Sequence changes in a minibinder designed against a cold-shock protein

The target was a cold-shock protein from Bacteroidota, or possibly one domain of it.

Target sequence: MIREGVVVFFNKLRGFGSICSNHEIFAFVARDVKGAIYTFNEVTFLVKETLSGKRAYEIKLLIRNLFAERK

Starting minibinder sequence: SEEEREELFAAKDELGEKAHAAAKKSPSREELIKKIEKLAKEILAKIKSPKVRRRFRRAVKFFISKIKKFKNKKAIFAQ

The predicted pose of the binder on its target:
């Protein structure tokens, strides 16, 4: 199930960050990010269970209306 | 390449990392938001550039608005 959230922080030098969605915090690593995202961007992501808890992956910048009829 | 861009990114990252730590210790969304506002004021006090200060305030307002918005929001995705 695809979730929406906001990037809380993304330490690009160390390659990790977190996303806030519906009062939950999800950790992520840089290699699971598709494209470019920055702190406080809105994103979509998937959730997987790990030994250390829930992780976000397939993280993408949230694009709300790119298909508003290409004329 | 601009010192202002670097200063803004550093300020946003600092707030984000501190907000992440605060979220682990906050029993409610309202407490988290209050902590974020307090942290943002502390970081803002260290920002020298008026342009960066204005941009940082806007970024914090946006961040808080998204936290507030998720309370009852259902996931919305492309199709």
């Amino acid at each position: 199930m695809i979730r929406e959230g906001v990037v809380v922080f993304f330490n690009k030098l160390r390659g990790f960050g977190s996303i806030c969605s519906n009062h939950e915090i999800f950790a992520f690593v840089a290699r699971d990010v598709k494209g470019a995202i920055y702190t406080f961007n809105e994103v979509t992501f998937l959730v997987k269970e790990t030994l250390s808890g829930k992780r976000a992956y397939e993280i993408k910048l949230l694009i709300r209306n790119l298909f508003a009829e290409r004329k | 390449s601009e010192e202002e861009r670097e200063e803004l990114f550093a300020a946003k990252d600092e707030l984000g990392e501190k907000a992440h730590a605060a979220a682990k210790k906050s029993p409610s969304r309202e407490e988290l938001i209050k902590k974020i506002e307090k942290l943002a004021k502390e970081i803002l006090a260290k920002i020298k550039s008026p342009k960066v200060r204005r941009r940082f305030r806007r970024a914090v307002k946006f961040f808080i608005s998204k936290i507030k918005k998720f309370k009852n929001k259902k996931a919305i995705f492309a199709q």

All structures, and the effects of all mutations, were inferred from computational predictions rather than measured.

The first step combined K12→R in helix 1 with F62→Y and K66→Q in helix 3, and the variant likely lost on binding against the starting design. Binder K12 had contacted target T39 and F40, while F62 packed against target E42 and K66 formed a salt bridge with it. Glutamine cannot preserve that charge pair, but the variant could not be placed reliably, so the cause remained uncertain.

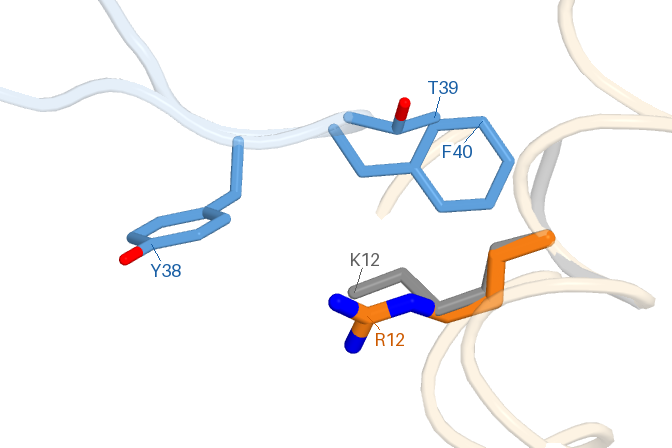
K12→R near target Y38, T39 and F40, with the variant laid onto the earlier pose (old side chain gray, new one orange, target residues blue). Here and below, any dashes link polar atoms that lie close in one sampled model; the text follows the consensus of the predictions, so the two can differ.

With A21→K, K66→E and K71→E, the modelled complex seemed more loosely bound. Binder A21 had made no steady contact, and K71 only grazed target H23. No dependable pose emerged, although reversing the charge at position 66 would plausibly turn attraction to target E42 into repulsion. The starting design remained the current lead.

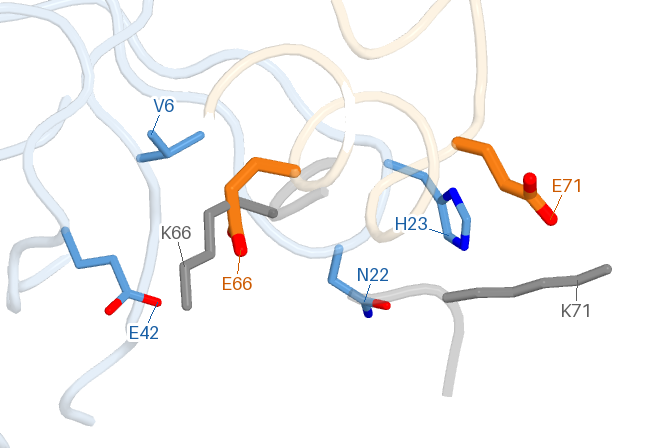
K66→E and K71→E beside target V6, N22, H23 and E42.

Predicted affinity improved with F9→Q in binder helix 1, and this variant became the current lead. The phenylalanine had found no steady partner, and the glutamine only brushed target Y38 and T39, while binder K12 lost its hydrogen bond to the T39 backbone. A polar amide may suit this edge better than an unpartnered ring, but the contacts hardly explained the gain.

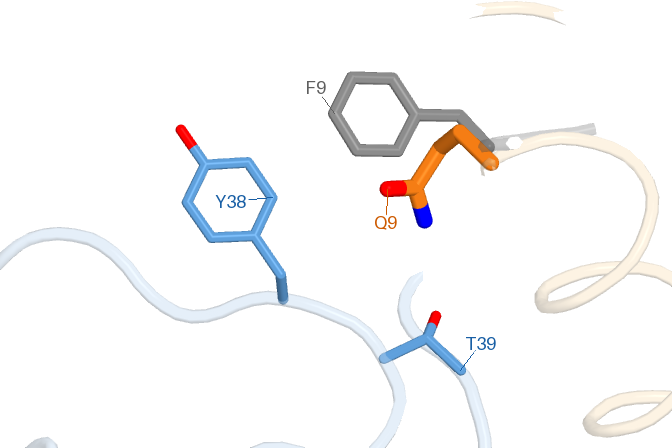
F9→Q beside target Y38 and T39.

Against the current lead, R29→E in helix 2 likely won on binding by a wide margin, and it was carried forward. The arginine had by then only skimmed target H23, whereas the glutamate hydrogen-bonded to it, as a carboxylate can with a histidine donor. The pose also shifted, letting binder K69 and the backbone of I67 reach H23, so the benefit may have come partly from repositioning.

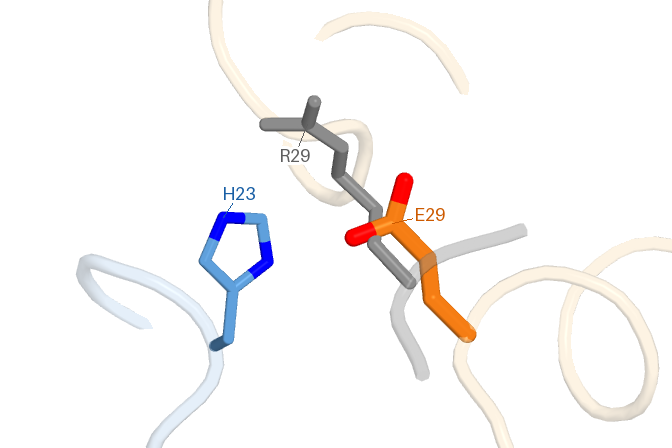
R29→E beside target H23.

With F70→Y in helix 3, the predicted complex seemed just as tightly bound, and the mutation was set aside. In the current lead, F70 had no steady contact. In a shifted pose, the tyrosine packed against target E4, G5 and E42 and hydrogen-bonded to E42, R64 and the N22 backbone. These gains may have been offset as binder I67 and K69 left target H23, and Q9 lost the packing it had acquired against target Y38.

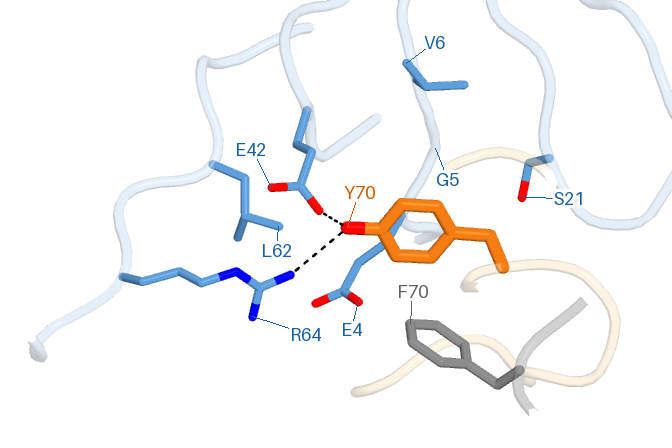
F70→Y among target E4, G5, V6, S21, E42 and R64, with the old binder laid onto the new pose.

The computed affinity of the Q9→D variant fell far below that of the current lead. Binder Q9 had rested against target Y38, whereas aspartate made no steady contact. Shorter and charged, it perhaps could not reach the ring and was costlier to shield from water. Polarity alone was evidently not enough here.

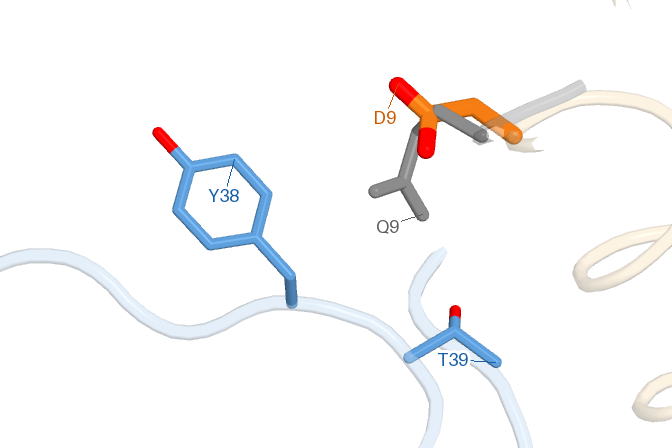
Q9→D beside target Y38 and T39.

Together, E17→M, H20→E and E29→Y likely lost heavily on binding. All three binder positions kept a partner: M17 still packed on target F9, E20 retained the hydrogen bond to target S18 but exchanged F9 for I25, and Y29 bonded to the backbone of target H23. The pose shifted, however, and binder Q9, F62 and I67 lost contacts. No single mutation could be blamed.

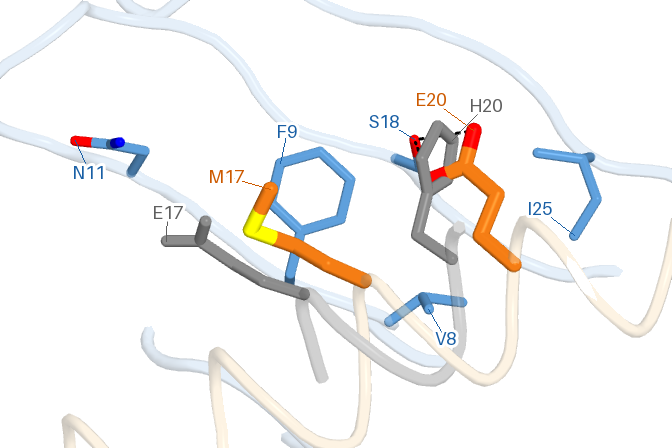
H20→E and E17→M near target V8, F9, N11, S18 and I25.

With D13→S in helix 1, the modelled complex seemed much more loosely bound. The aspartate had hydrogen-bonded to target T39, which the serine scarcely reached, and binder Q9 also slipped from target Y38. A carboxylate is a strong acceptor for a threonine hydroxyl, and the shorter, neutral serine was apparently a poor substitute.

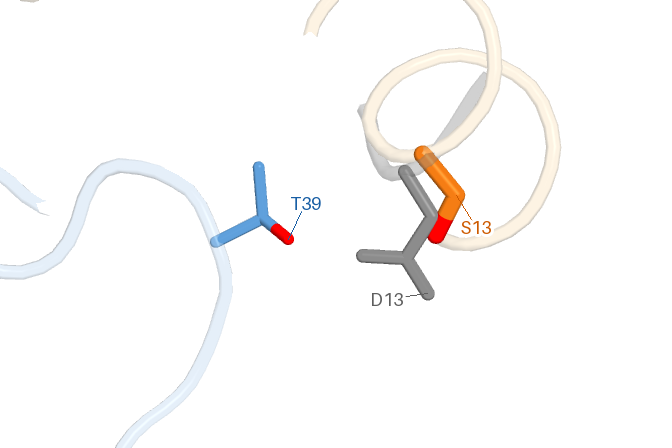
D13→S beside target T39.

Predicted affinity declined steeply when L15→W, F63→V and K69→Q were combined. Binder L15 and F63 had shared target F40, with F63 also covering target V6 and V8, while K69 lay against target H23. Tryptophan may have crowded this hydrophobic patch and valine underfilled it, but no reliable pose was available to test either idea.

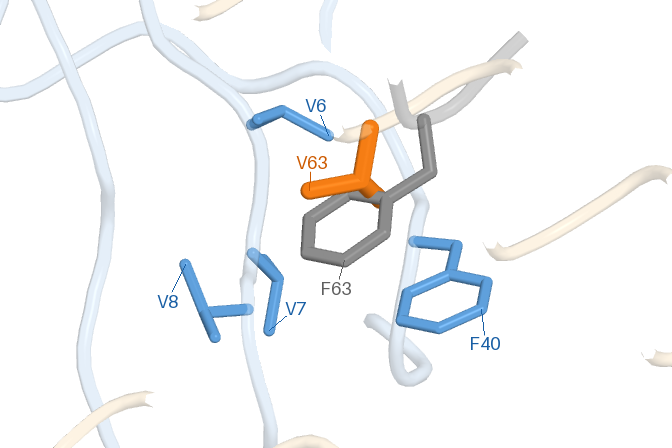
F63→V near target V6, V7, V8 and F40.

Against the current lead, K71→M in helix 3 likely tied on binding and was not retained. The lysine had no steady partner, whereas the methionine packed on target H23 and hydrogen-bonded to it through the backbone. As the pose shifted, binder E17 bonded to target N11, and K69 paired with target E42, though near the like-charged R64. Binder E29, I67 and K69 all left H23, suggesting an even exchange.

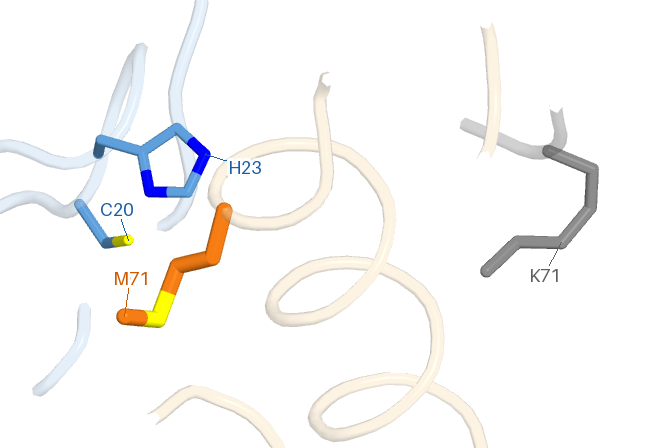
K71→M beside target C20 and H23, with the old binder laid onto the new pose.

With H20→D in helix 1, the complex seemed just as tightly bound in the prediction, and the current lead stood. Like the histidine, the aspartate packed on target F9 and hydrogen-bonded to target S18. A compact polar group able to reach the serine therefore appeared sufficient, with no need for a ring.

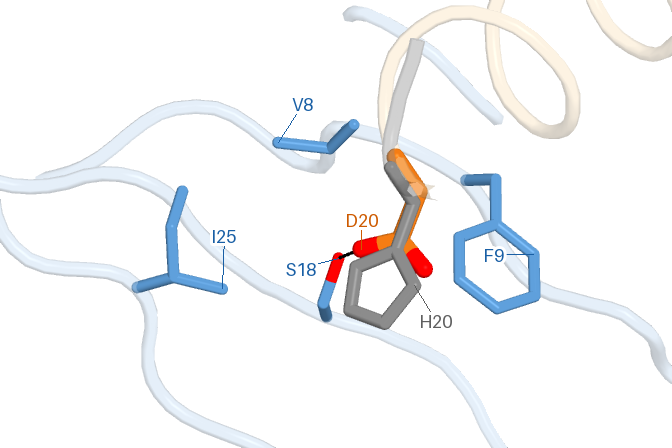
H20→D near target V8, F9, S18 and I25.

The L15→R variant's computed affinity dropped sharply, and its position on the target became uncertain. Binder L15, in helix 1, had packed against target F40. Arginine presumably brought too much length and charge to a spot suited to a compact nonpolar side chain.

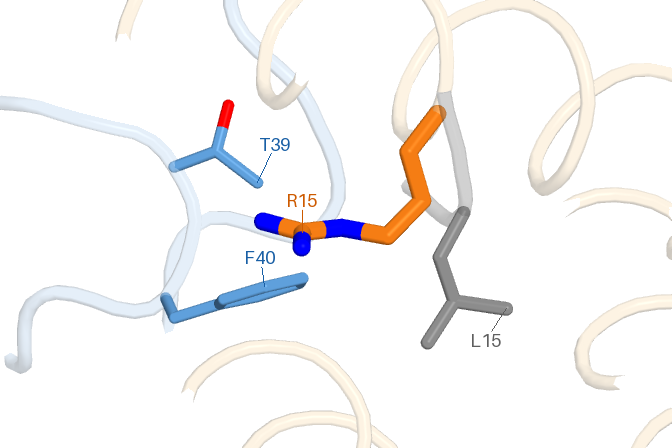
L15→R beside target T39 and F40.

The combination of D13→E, L15→W and F62→M likely lost on binding by a large margin. It altered the binder's hydrogen bond to target T39 and its packing on target F40 and E42 all at once, and yielded no trustworthy pose. Both variants carrying W15 had now fared badly, which was consistent with crowding, although neither isolated that mutation.

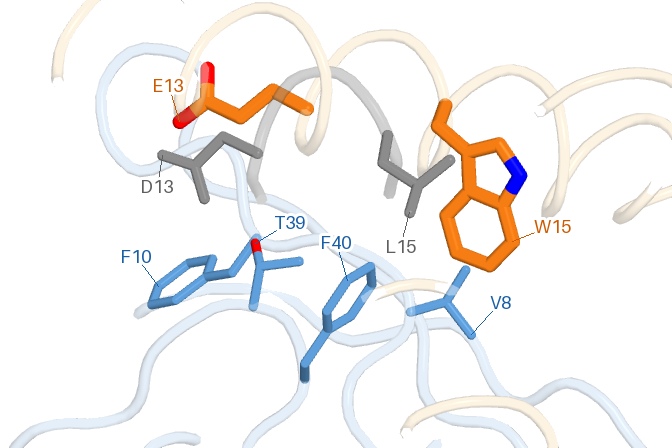
L15→W and D13→E near target V8, F10, T39 and F40.

With G16→W, the predicted complex seemed far more loosely bound. This helix 1 glycine had lightly touched target V8, F9, T39 and F40, and the tryptophan variant found no convincing pose. Such slight contact need not mean spare room: the absence of a side chain probably let the helix lie close to the target.

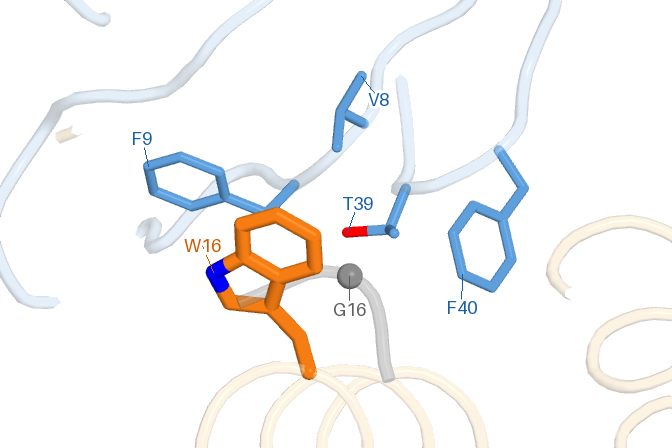
G16→W among target V8, F9, T39 and F40.

Modelled affinity declined markedly with E29→H, F63→Y and K69→Y. Binder E29 and K69 had both engaged target H23, and F63 had covered target V6, V8 and F40. A hydroxyl at position 63 could be costly to bury among those nonpolar groups, but the pose was unresolved and the other two mutations were equally suspect.

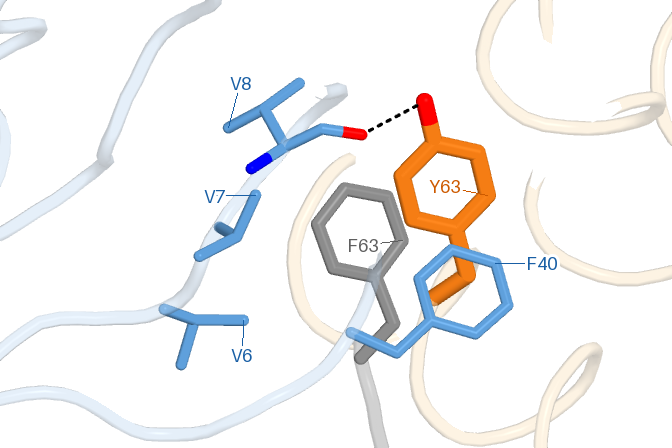
F63→Y near target V6, V7, V8 and F40.

Against the current lead, L15→V, E29→D and F62→L likely lost on binding. Binder V15 still packed on target F40 and D29 still hydrogen-bonded to target H23, but L62 lacked the phenylalanine's contact with target E42. In the shifted pose, the salt bridge to E42 passed from binder K66 to K69, and I67 and K69 left H23. The loss could not be assigned to one mutation.

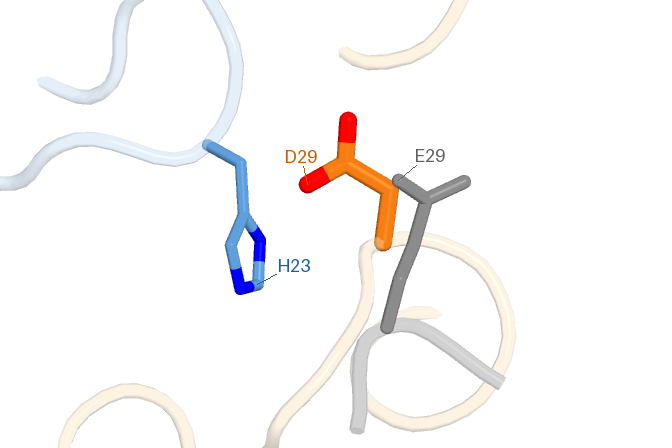
E29→D beside target H23.

With S49→N, F70→Y and K71→M, the modelled complex seemed more tightly bound, and this variant became the current lead. None of the replaced residues had held a steady contact, and N49, in a binder loop, made none either. In a shifted pose, Y70 packed on target E4, G5, V6, C20, S21 and E42, hydrogen-bonding to E42 and, backbone to backbone, to N22 and H23. M71 packed on C20 and made a backbone hydrogen bond to H23.

Binder E17 also gained target N11 and K69 gained target E42, while E29 and I67 lost their bonds to H23 and F62 left E42. Since Y70 and M71 had each only tied alone, they may have worked by jointly covering C20, although N49 was never tested separately and could have contributed.

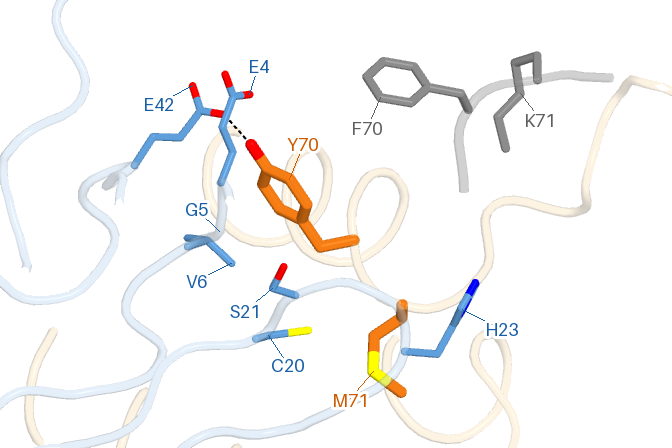
F70→Y and K71→M among target E4, G5, V6, C20, S21, H23 and E42, with the old binder laid onto the new pose.

The predicted affinity of the I76→N variant was on par with the current lead, and the mutation was not kept. In this binder loop, isoleucine had no steady contact and asparagine only grazed target N22, so the position appeared to matter little.

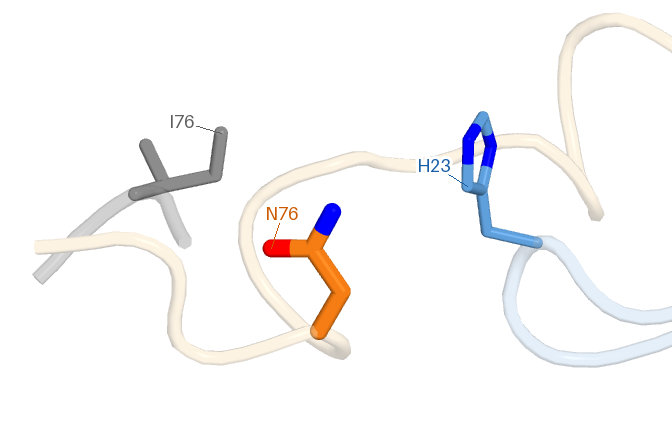
I76→N near target H23, with the old binder laid onto the new pose.

The best design overall carried F9→Q, R29→E, S49→N, F70→Y and K71→M. It had a confidently modelled interface and was predicted to bind far better than the starting design.

Final minibinder sequence: SEEEREELQAAKDELGEKAHAAAKKSPSEEELIKKIEKLAKEILAKIKNPKVRRRFRRAVKFFISKIKKYMNKKAIFAQ

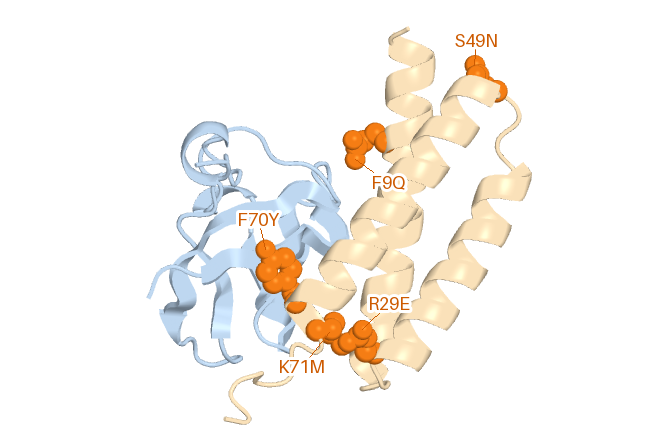
The whole final complex, with the target pale blue, the binder pale orange and the side chains that differ from the start as orange spheres.

The predictions favored a binder that laid helices 1 and 3 across the target's strands. Target V6, V8 and F40 called for nonpolar cover, supplied by binder L15 and F63, with glycine at position 16 apparently allowing a close approach. Around this core, the preferred binder residues were polar: glutamine at 9 against target Y38, aspartate at 13 for target T39, and histidine or aspartate at 20 for target S18 and F9. Binder K66 and K69 complemented target E42, while Y70 and M71, introduced along with N49, extended the interface over target C20 and the N22–H23 loop. Glutamate at binder position 29 brought a large predicted gain, although its bond to target H23 did not survive the later shift in pose.

The clearest changes to avoid were charge at binder position 15, bulk at 16, serine at 13 and aspartate at 9. Replacing F63 or removing the positive charge of K66 was also disfavored, though only in combination with other mutations. Throughout, the predictions favored new contacts only when they outweighed what was given up elsewhere.